Biochemist: The target is a YtkA-like domain-containing protein from Natronobacterium texcoconense: MIEHLSIGMSVTRRELLGGAGAVLLAGCLSADAADTDCETEIETEERTLVDEGKTVTAGSSFTWPLDLEDDVRIAVDVRTIDGARPTLEVENPDGDTILETDPDGRLEREFRADGDGRYYVTLENTALLNAGTWDVRLVALVDYEVENCD

The starting minibinder is: QRRRRVRELRKEYLKEAYKLYQEVLKKDPDDKEAVALAKYLYDKFVAAVANADDEDFVKRAKDLVEYLFKELLAGGDPEKLAELAKNQ

Backbone model:
Amino acid sequence: MIEHLSIGMSVTRRELLGGAGAVLLAGCLSADAADTDCETEIETEERTLVDEGKTVTAGSSFTWPLDLEDDVRIAVDVRTIDGARPTLEVENPDGDTILETDPDGRLEREFRADGDGRYYVTLENTALLNAGTWDVRLVALVDYEVENCD
Amino acid sequence: QRRRRVRELRKEYLKEAYKLYQEVLKKDPDDKEAVALAKYLYDKFVAAVANADDEDFVKRAKDLVEYLFKELLAGGDPEKLAELAKNQ
């Protein structure tokens, strides 16, 4: 069992919203009084945290520690290129498993941080003989409301 | 101490697997499918346990490989056994 304590990823709402934040402030300060209609829309900011290939030998795993603020969503997309198929497991800062799968050639899953802290995303090769080669993509997603006034 | 235990088991199991591999080679060197499967099994086992530090994993991998070698030595179909190994 080899666990790579690779790059720790820290994701905050502030980091994800850096490019979009200025637009929100400008949109809500219209001077049009009683006749202005505003609509609320949901927009999503994305940040790619991991996009890499991994080869993991039989019985081994690889773990990404992610420092997340409450309510940040993480999209996980793992595609098997060759060999054994991974399982996915996510643990929250309290050590609870919040997401767990069987081996699958294509893992598309999402989880939402249920509190501030360090989450652990683990891919495991549960095969007894064969290595697995996988394309791994982790993306942080933050929704925010935008008012559009006429 | 736990890592030393796993290294000792790996060393012992690799010797046992190699012995079974050589038995396949000696039994019928002209059976090219059986010989190819035996080499495949040995090479995969070596790779699987090379850096293992989980005793239960090493034991389960050894049990699988030993089963497949013994089936092959007992006259099992190399093509059928190769398919089983490929899915492990």

Where do they meet?

Structural biologist: Mainly at the target's Leu128, Leu129 and Asn130 loop, with Ala58, Gly59 and Met1 alongside. All structures and binding outcomes here are computed, not measured.

Biochemist: The first trial makes D53I, R60M, A85I and Q88F in the binder. What do they replace?

Structural biologist: Asp53 rests on target Met1 and Arg60 on Leu128. Ala85's backbone hydrogen-bonds to target Asn130, and Gln88's to Leu128 and Leu129. The set is predicted to destabilize the complex greatly, leaving no reliable pose to interpret.

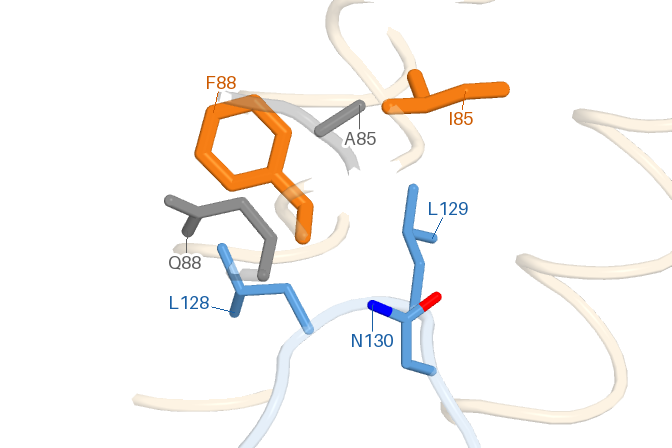
Q88F and A85I, with old side chains gray, new ones orange, and target Leu128, Leu129 and Asn130 blue. Only one of the repeated predictions is pictured each time, with dashes for its possible hydrogen bonds; the description keeps to bonds found in a majority of the models.

Biochemist: What about N51D, F57Y, V65A and A85R?

Structural biologist: Phe57 covers target Ala58, Gly59 and Leu128, Val65 meets Leu129, Ala85 bonds to Asn130, and Asn51 grazes Met1. Strong destabilization is predicted, with no dependable pose. A hydroxyl at 57 might suit that nonpolar patch poorly.

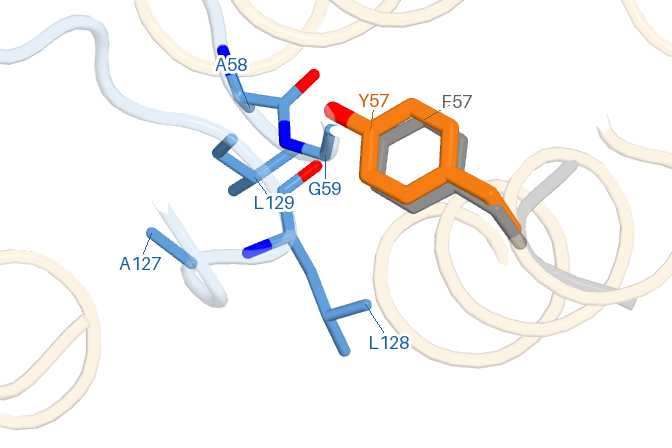
F57Y overlaid on the earlier pose, near target Ala58, Gly59 and Leu128.

Biochemist: And A48I with V65R?

Structural biologist: Both original residues lie against target Leu129. The pair is predicted to destabilize the complex severely. Placement is uncertain, but arginine's charge may be unwelcome beside leucine.

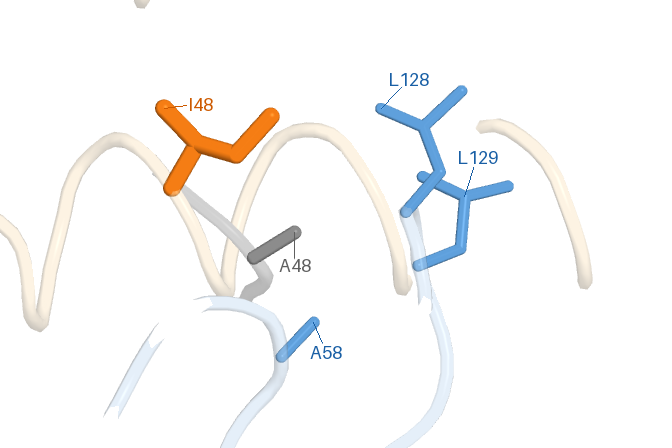
A48I beside target Ala58, Leu128 and Leu129.

Biochemist: How do K44N, F45L, D54S and F57L fare?

Structural biologist: Lys44 hydrogen-bonds to target Asn130, Phe45 brushes Leu129, Phe57 covers the Ala58 patch, and Asp54 has no lasting partner. These mutations are predicted to destabilize the complex. Without a trustworthy pose, shortened reach at 44 and 57 is only a guess.

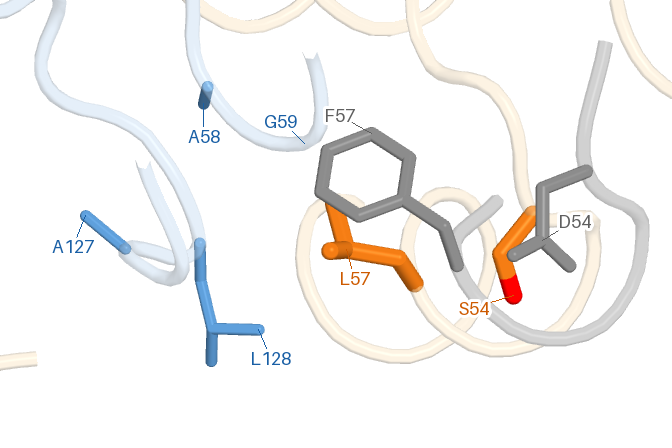
F57L and D54S, with target Ala58, Gly59 and Leu128.

Biochemist: What of F45I and D53L?

Structural biologist: Phe45 skims target Leu129, and Asp53 leans on Met1. The prediction is a destabilized complex with unsettled geometry, which those modest contacts don't explain.

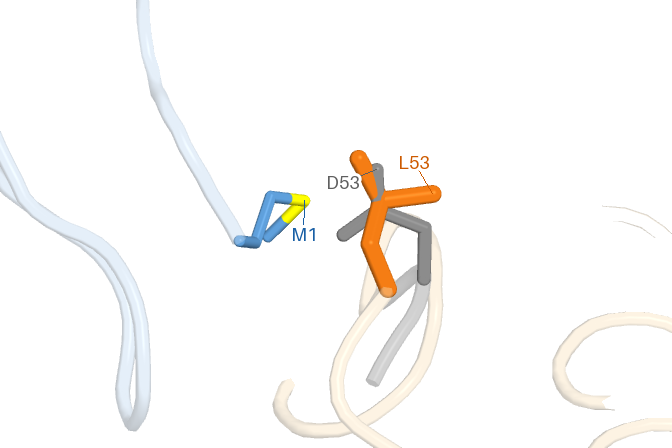
D53L near target Met1.

Biochemist: And A48M, N51R, F57V and Q88K?

Structural biologist: Ala48, Phe57 and Gln88 engage the target's leucine pair, while Asn51 just reaches Met1. Together the mutations are predicted to destabilize the complex sharply. No clear pose emerges, and blame can't be apportioned.

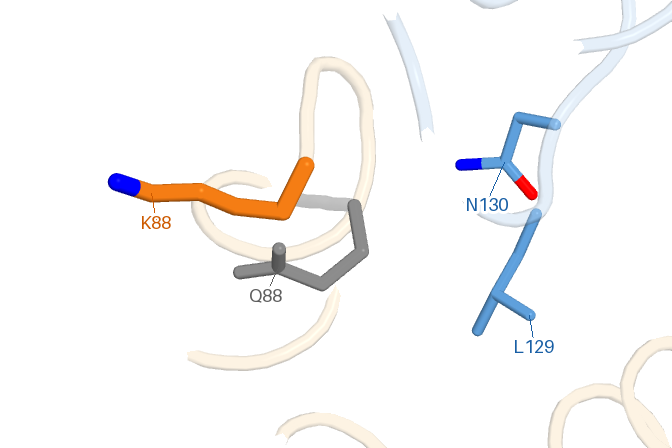
Q88K beside target Leu129 and Asn130.

Biochemist: What happens with A48N and A52N?

Structural biologist: Ala48, in the second helix, sits against target Leu129; Ala52, in the following loop, grazes Met1. This pair is predicted to stabilize the complex greatly, and the variant becomes the working design. Asn48 hydrogen-bonds to the backbone of target Leu129, while Asn52 bonds to that of Gly59 and rests on Met1. Target Leu129 also trades binder Leu64 and Val65 for Tyr40, Leu41 and Lys44. The short amides probably satisfy exposed backbone groups, as alanine's methyl cannot, though neither mutation is tested alone.

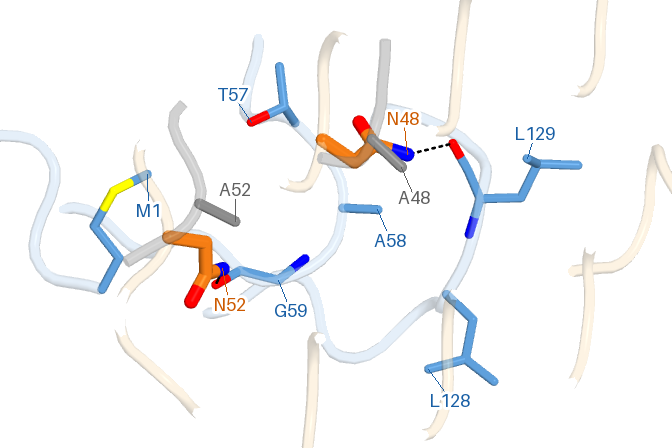
A48N and A52N, with target Met1, Gly59 and Leu129.

Biochemist: From there, what do L41M, F57L, R60L and K86S do?

Structural biologist: Leu41 contacts target Leu129, Phe57 and Arg60 both meet Leu128, and Lys86's backbone bonds to Asn130. The complex is predicted to be heavily destabilized, with no credible arrangement. Smaller side chains may cover Leu128 less well.

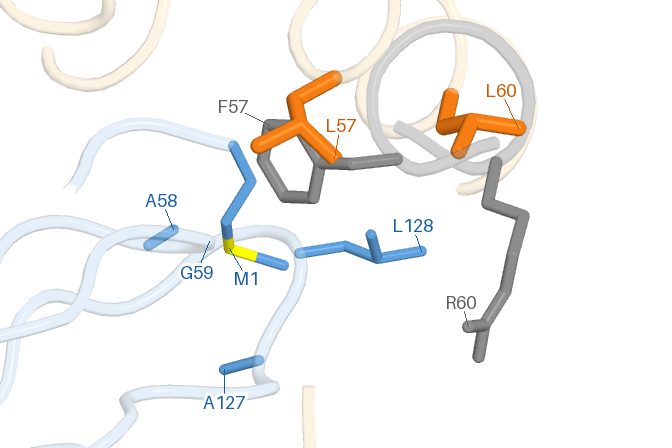
F57L and R60L near target Ala58, Gly59 and Leu128.

Biochemist: And L41R, D54N, F57Y and Q88M?

Structural biologist: Leu41, Phe57 and Gln88 all meet the target's leucines; Asp54 makes no steady contact. This trial is predicted to destabilize the complex greatly, leaving the pose unresolved. Arginine again replaces a nonpolar partner of Leu129, which could contribute.

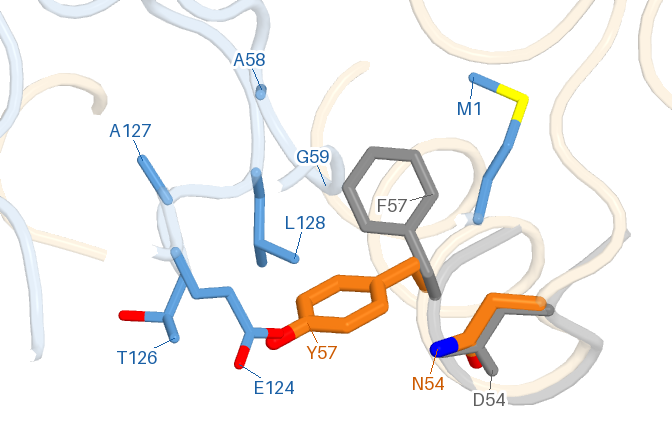
F57Y and D54N overlaid on the earlier pose, with target Met1, Gly59 and Leu128.

Biochemist: What about F57M, L64D, A85K and Q88L?

Structural biologist: Phe57 and Leu64 press on target Leu128, while Ala85 and Gln88 hold that loop through their backbones. A large destabilization is predicted. The geometry is doubtful, but burying aspartate against leucine would plausibly be costly.

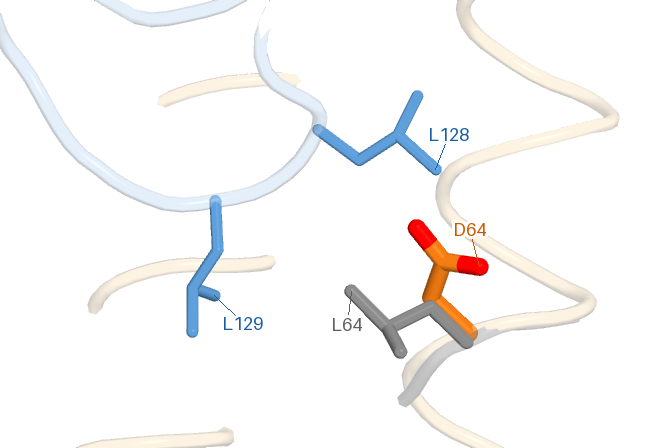
L64D overlaid on the earlier pose, beside target Leu128 and Leu129.

Biochemist: How about A17I, Y40E, A47K and L64F?

Structural biologist: Ala17 and Ala47 have no consistent target partner. Tyr40 touches target Leu129 and hydrogen-bonds to Asn130, and Leu64 meets Leu128. The combination is predicted to stabilize the complex, so all four join the working design. Phe64 stays against Leu128, Glu40 and Lys47 only graze target Asn130 and Thr57 respectively, and Ile17 remains outside the interface. Binder Lys44 gains a hydrogen bond to Asn130, while Gln88 adds a backbone bond there and nestles against Leu128. The larger ring may help seat the loop, but its share isn't isolated.

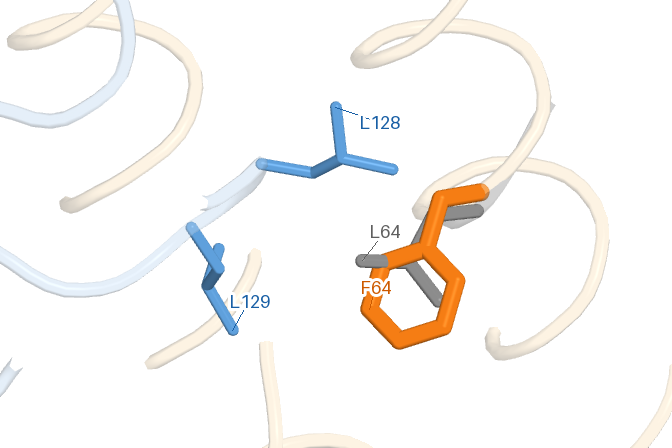
L64F beside target Leu128 and Leu129.

Biochemist: What follows from E40K, L41M, D53K and D54S?

Structural biologist: Leu41 rests on target Leu129, Glu40 brushes Asn130, Asp53 brushes Met1, and Asp54 lacks a partner. They are predicted to destabilize the complex strongly when mutated this way. Lys53 hydrogen-bonds to target Thr57, Ser60 and the Ala58 backbone, and binder Val65 regains Leu129. However, Asn52 loses its bond to target Gly59, Met41 scarcely reaches Leu129, and Lys40 disengages. The new bonds apparently fail to compensate.

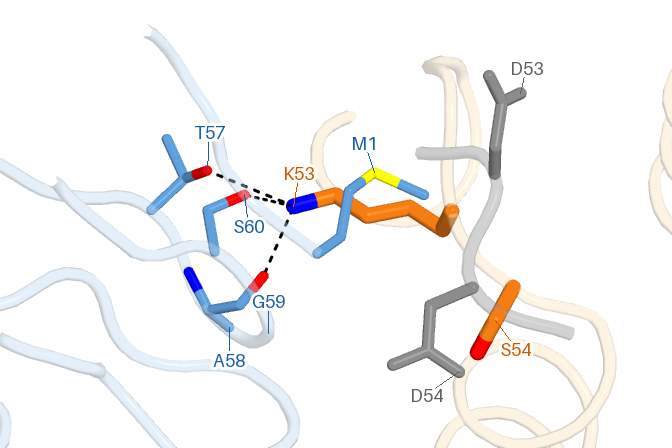
D53K and D54S, with target Met1, Thr57, Ala58 and Ser60.

Biochemist: And F57I with Q88I?

Structural biologist: Phe57 spans target Ala58, Gly59 and Leu128; Gln88 pairs with the backbone from Leu128 to Asn130. The predicted result is a greatly destabilized complex without a convincing pose. Branched isoleucine may substitute poorly for a flat ring, though either mutation could be responsible.

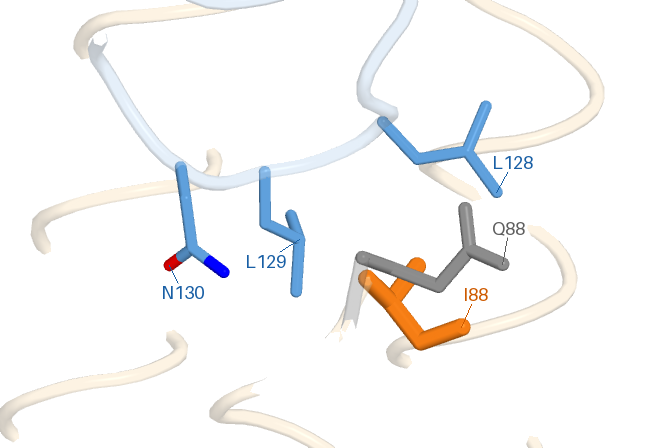
Q88I beside target Leu128, Leu129 and Asn130.

Biochemist: What do N48Q and A85V change?

Structural biologist: Asn48 bonds to target Leu129's backbone, and Ala85's backbone to Asn130. These mutations are predicted to destabilize the complex severely. Gln48 bonds to Leu128's backbone instead and touches Ala58, while Val85 only skims the loop. Binder Lys86 loses its Asn130 bond, and Val65 replaces Leu41 against Leu129. Glutamine's extra length or valine's bulk may shift the loop's seating.

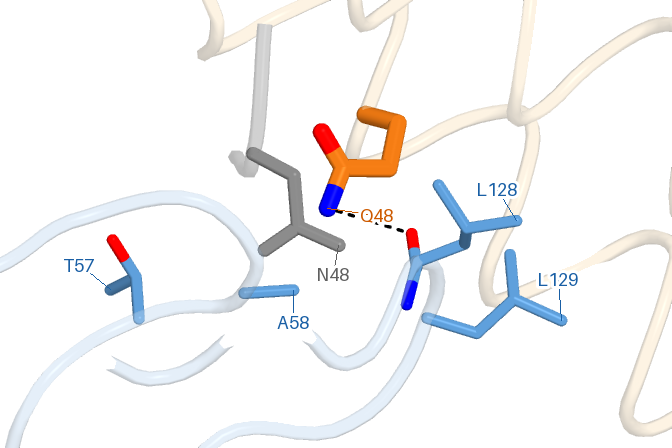
N48Q with target Ala58, Leu128 and Leu129.

Biochemist: And F45I, R60H, K86V and Q88P?

Structural biologist: Phe45 grazes target Leu129, Arg60 lies on Leu128, and Lys86 and Gln88 supply backbone bonds to that loop. Major destabilization is predicted, with no reliable placement. Proline lacks a backbone amide hydrogen, so it could disrupt the pairing.

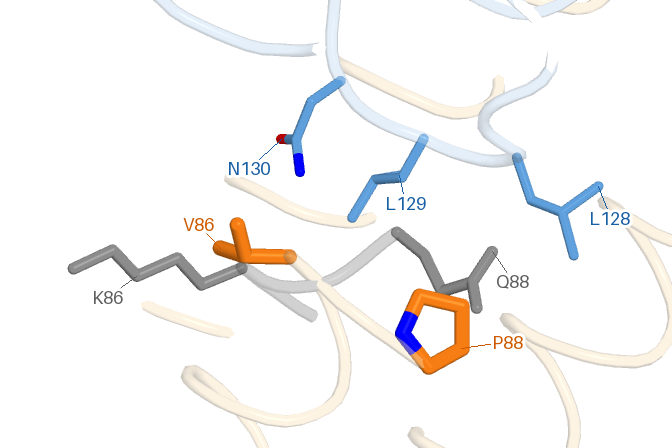
Q88P and K86V overlaid on the earlier pose, beside target Leu128, Leu129 and Asn130.

Biochemist: What about E40S and K44M?

Structural biologist: Glu40 lightly touches target Asn130; Lys44 hydrogen-bonds to it and lies along Leu129. The pair is predicted to destabilize the complex greatly. Met44 keeps the Leu129 contact but not the bond, Ser40 has no steady partner, and binder Leu41 loses Leu129. Losing lysine's amino group is a likely contributor.

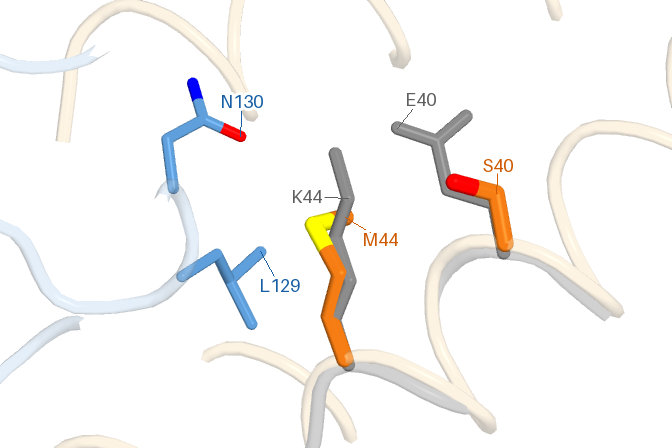
K44M and E40S near target Leu129 and Asn130.

Biochemist: Which design comes out best overall?

Structural biologist: The one carrying A17I, Y40E, A47K, A48N, A52N and L64F, predicted to form a far more stable complex than the start, with a confidently modelled interface: QRRRRVRELRKEYLKEIYKLYQEVLKKDPDDKEAVALAKELYDKFVKNVANNDDEDFVKRAKDFVEYLFKELLAGGDPEKLAELAKNQ

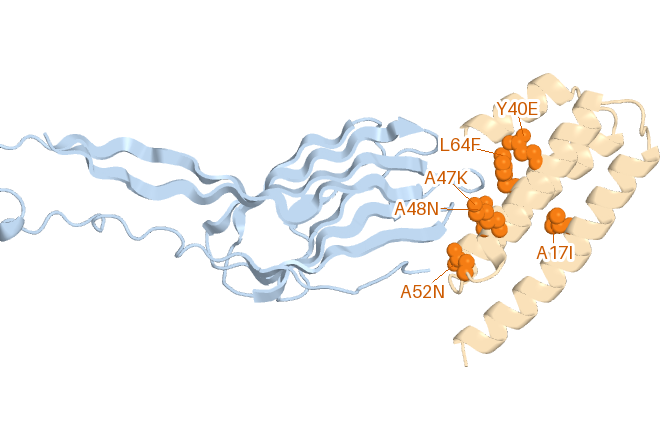
The final complex, target pale blue and binder pale orange, with mutated side chains as orange spheres.

Biochemist: So what does this target want from a binder?

Structural biologist: The predictions favor nonpolar cover for its leucines, bordered by well-placed hydrogen bonds. Binder Phe57, Phe64 and Arg60 surround target Leu128. Leu41 and Lys44 cover Leu129, with lysine also bonding to Asn130. Short amides at binder 48 and 52 reach the backbones of target Leu129 and Gly59, while binder 85, 86 and 88 grip the leucine-bearing loop through their own backbone.

Because mutations always come in groups, the cautions are inferences. The predictions argue against swapping the leucines' nonpolar partners for charged residues, replacing Phe57, lengthening Asn48, removing Lys44's amino group, or altering the C-terminal contacts, even where those use only backbone.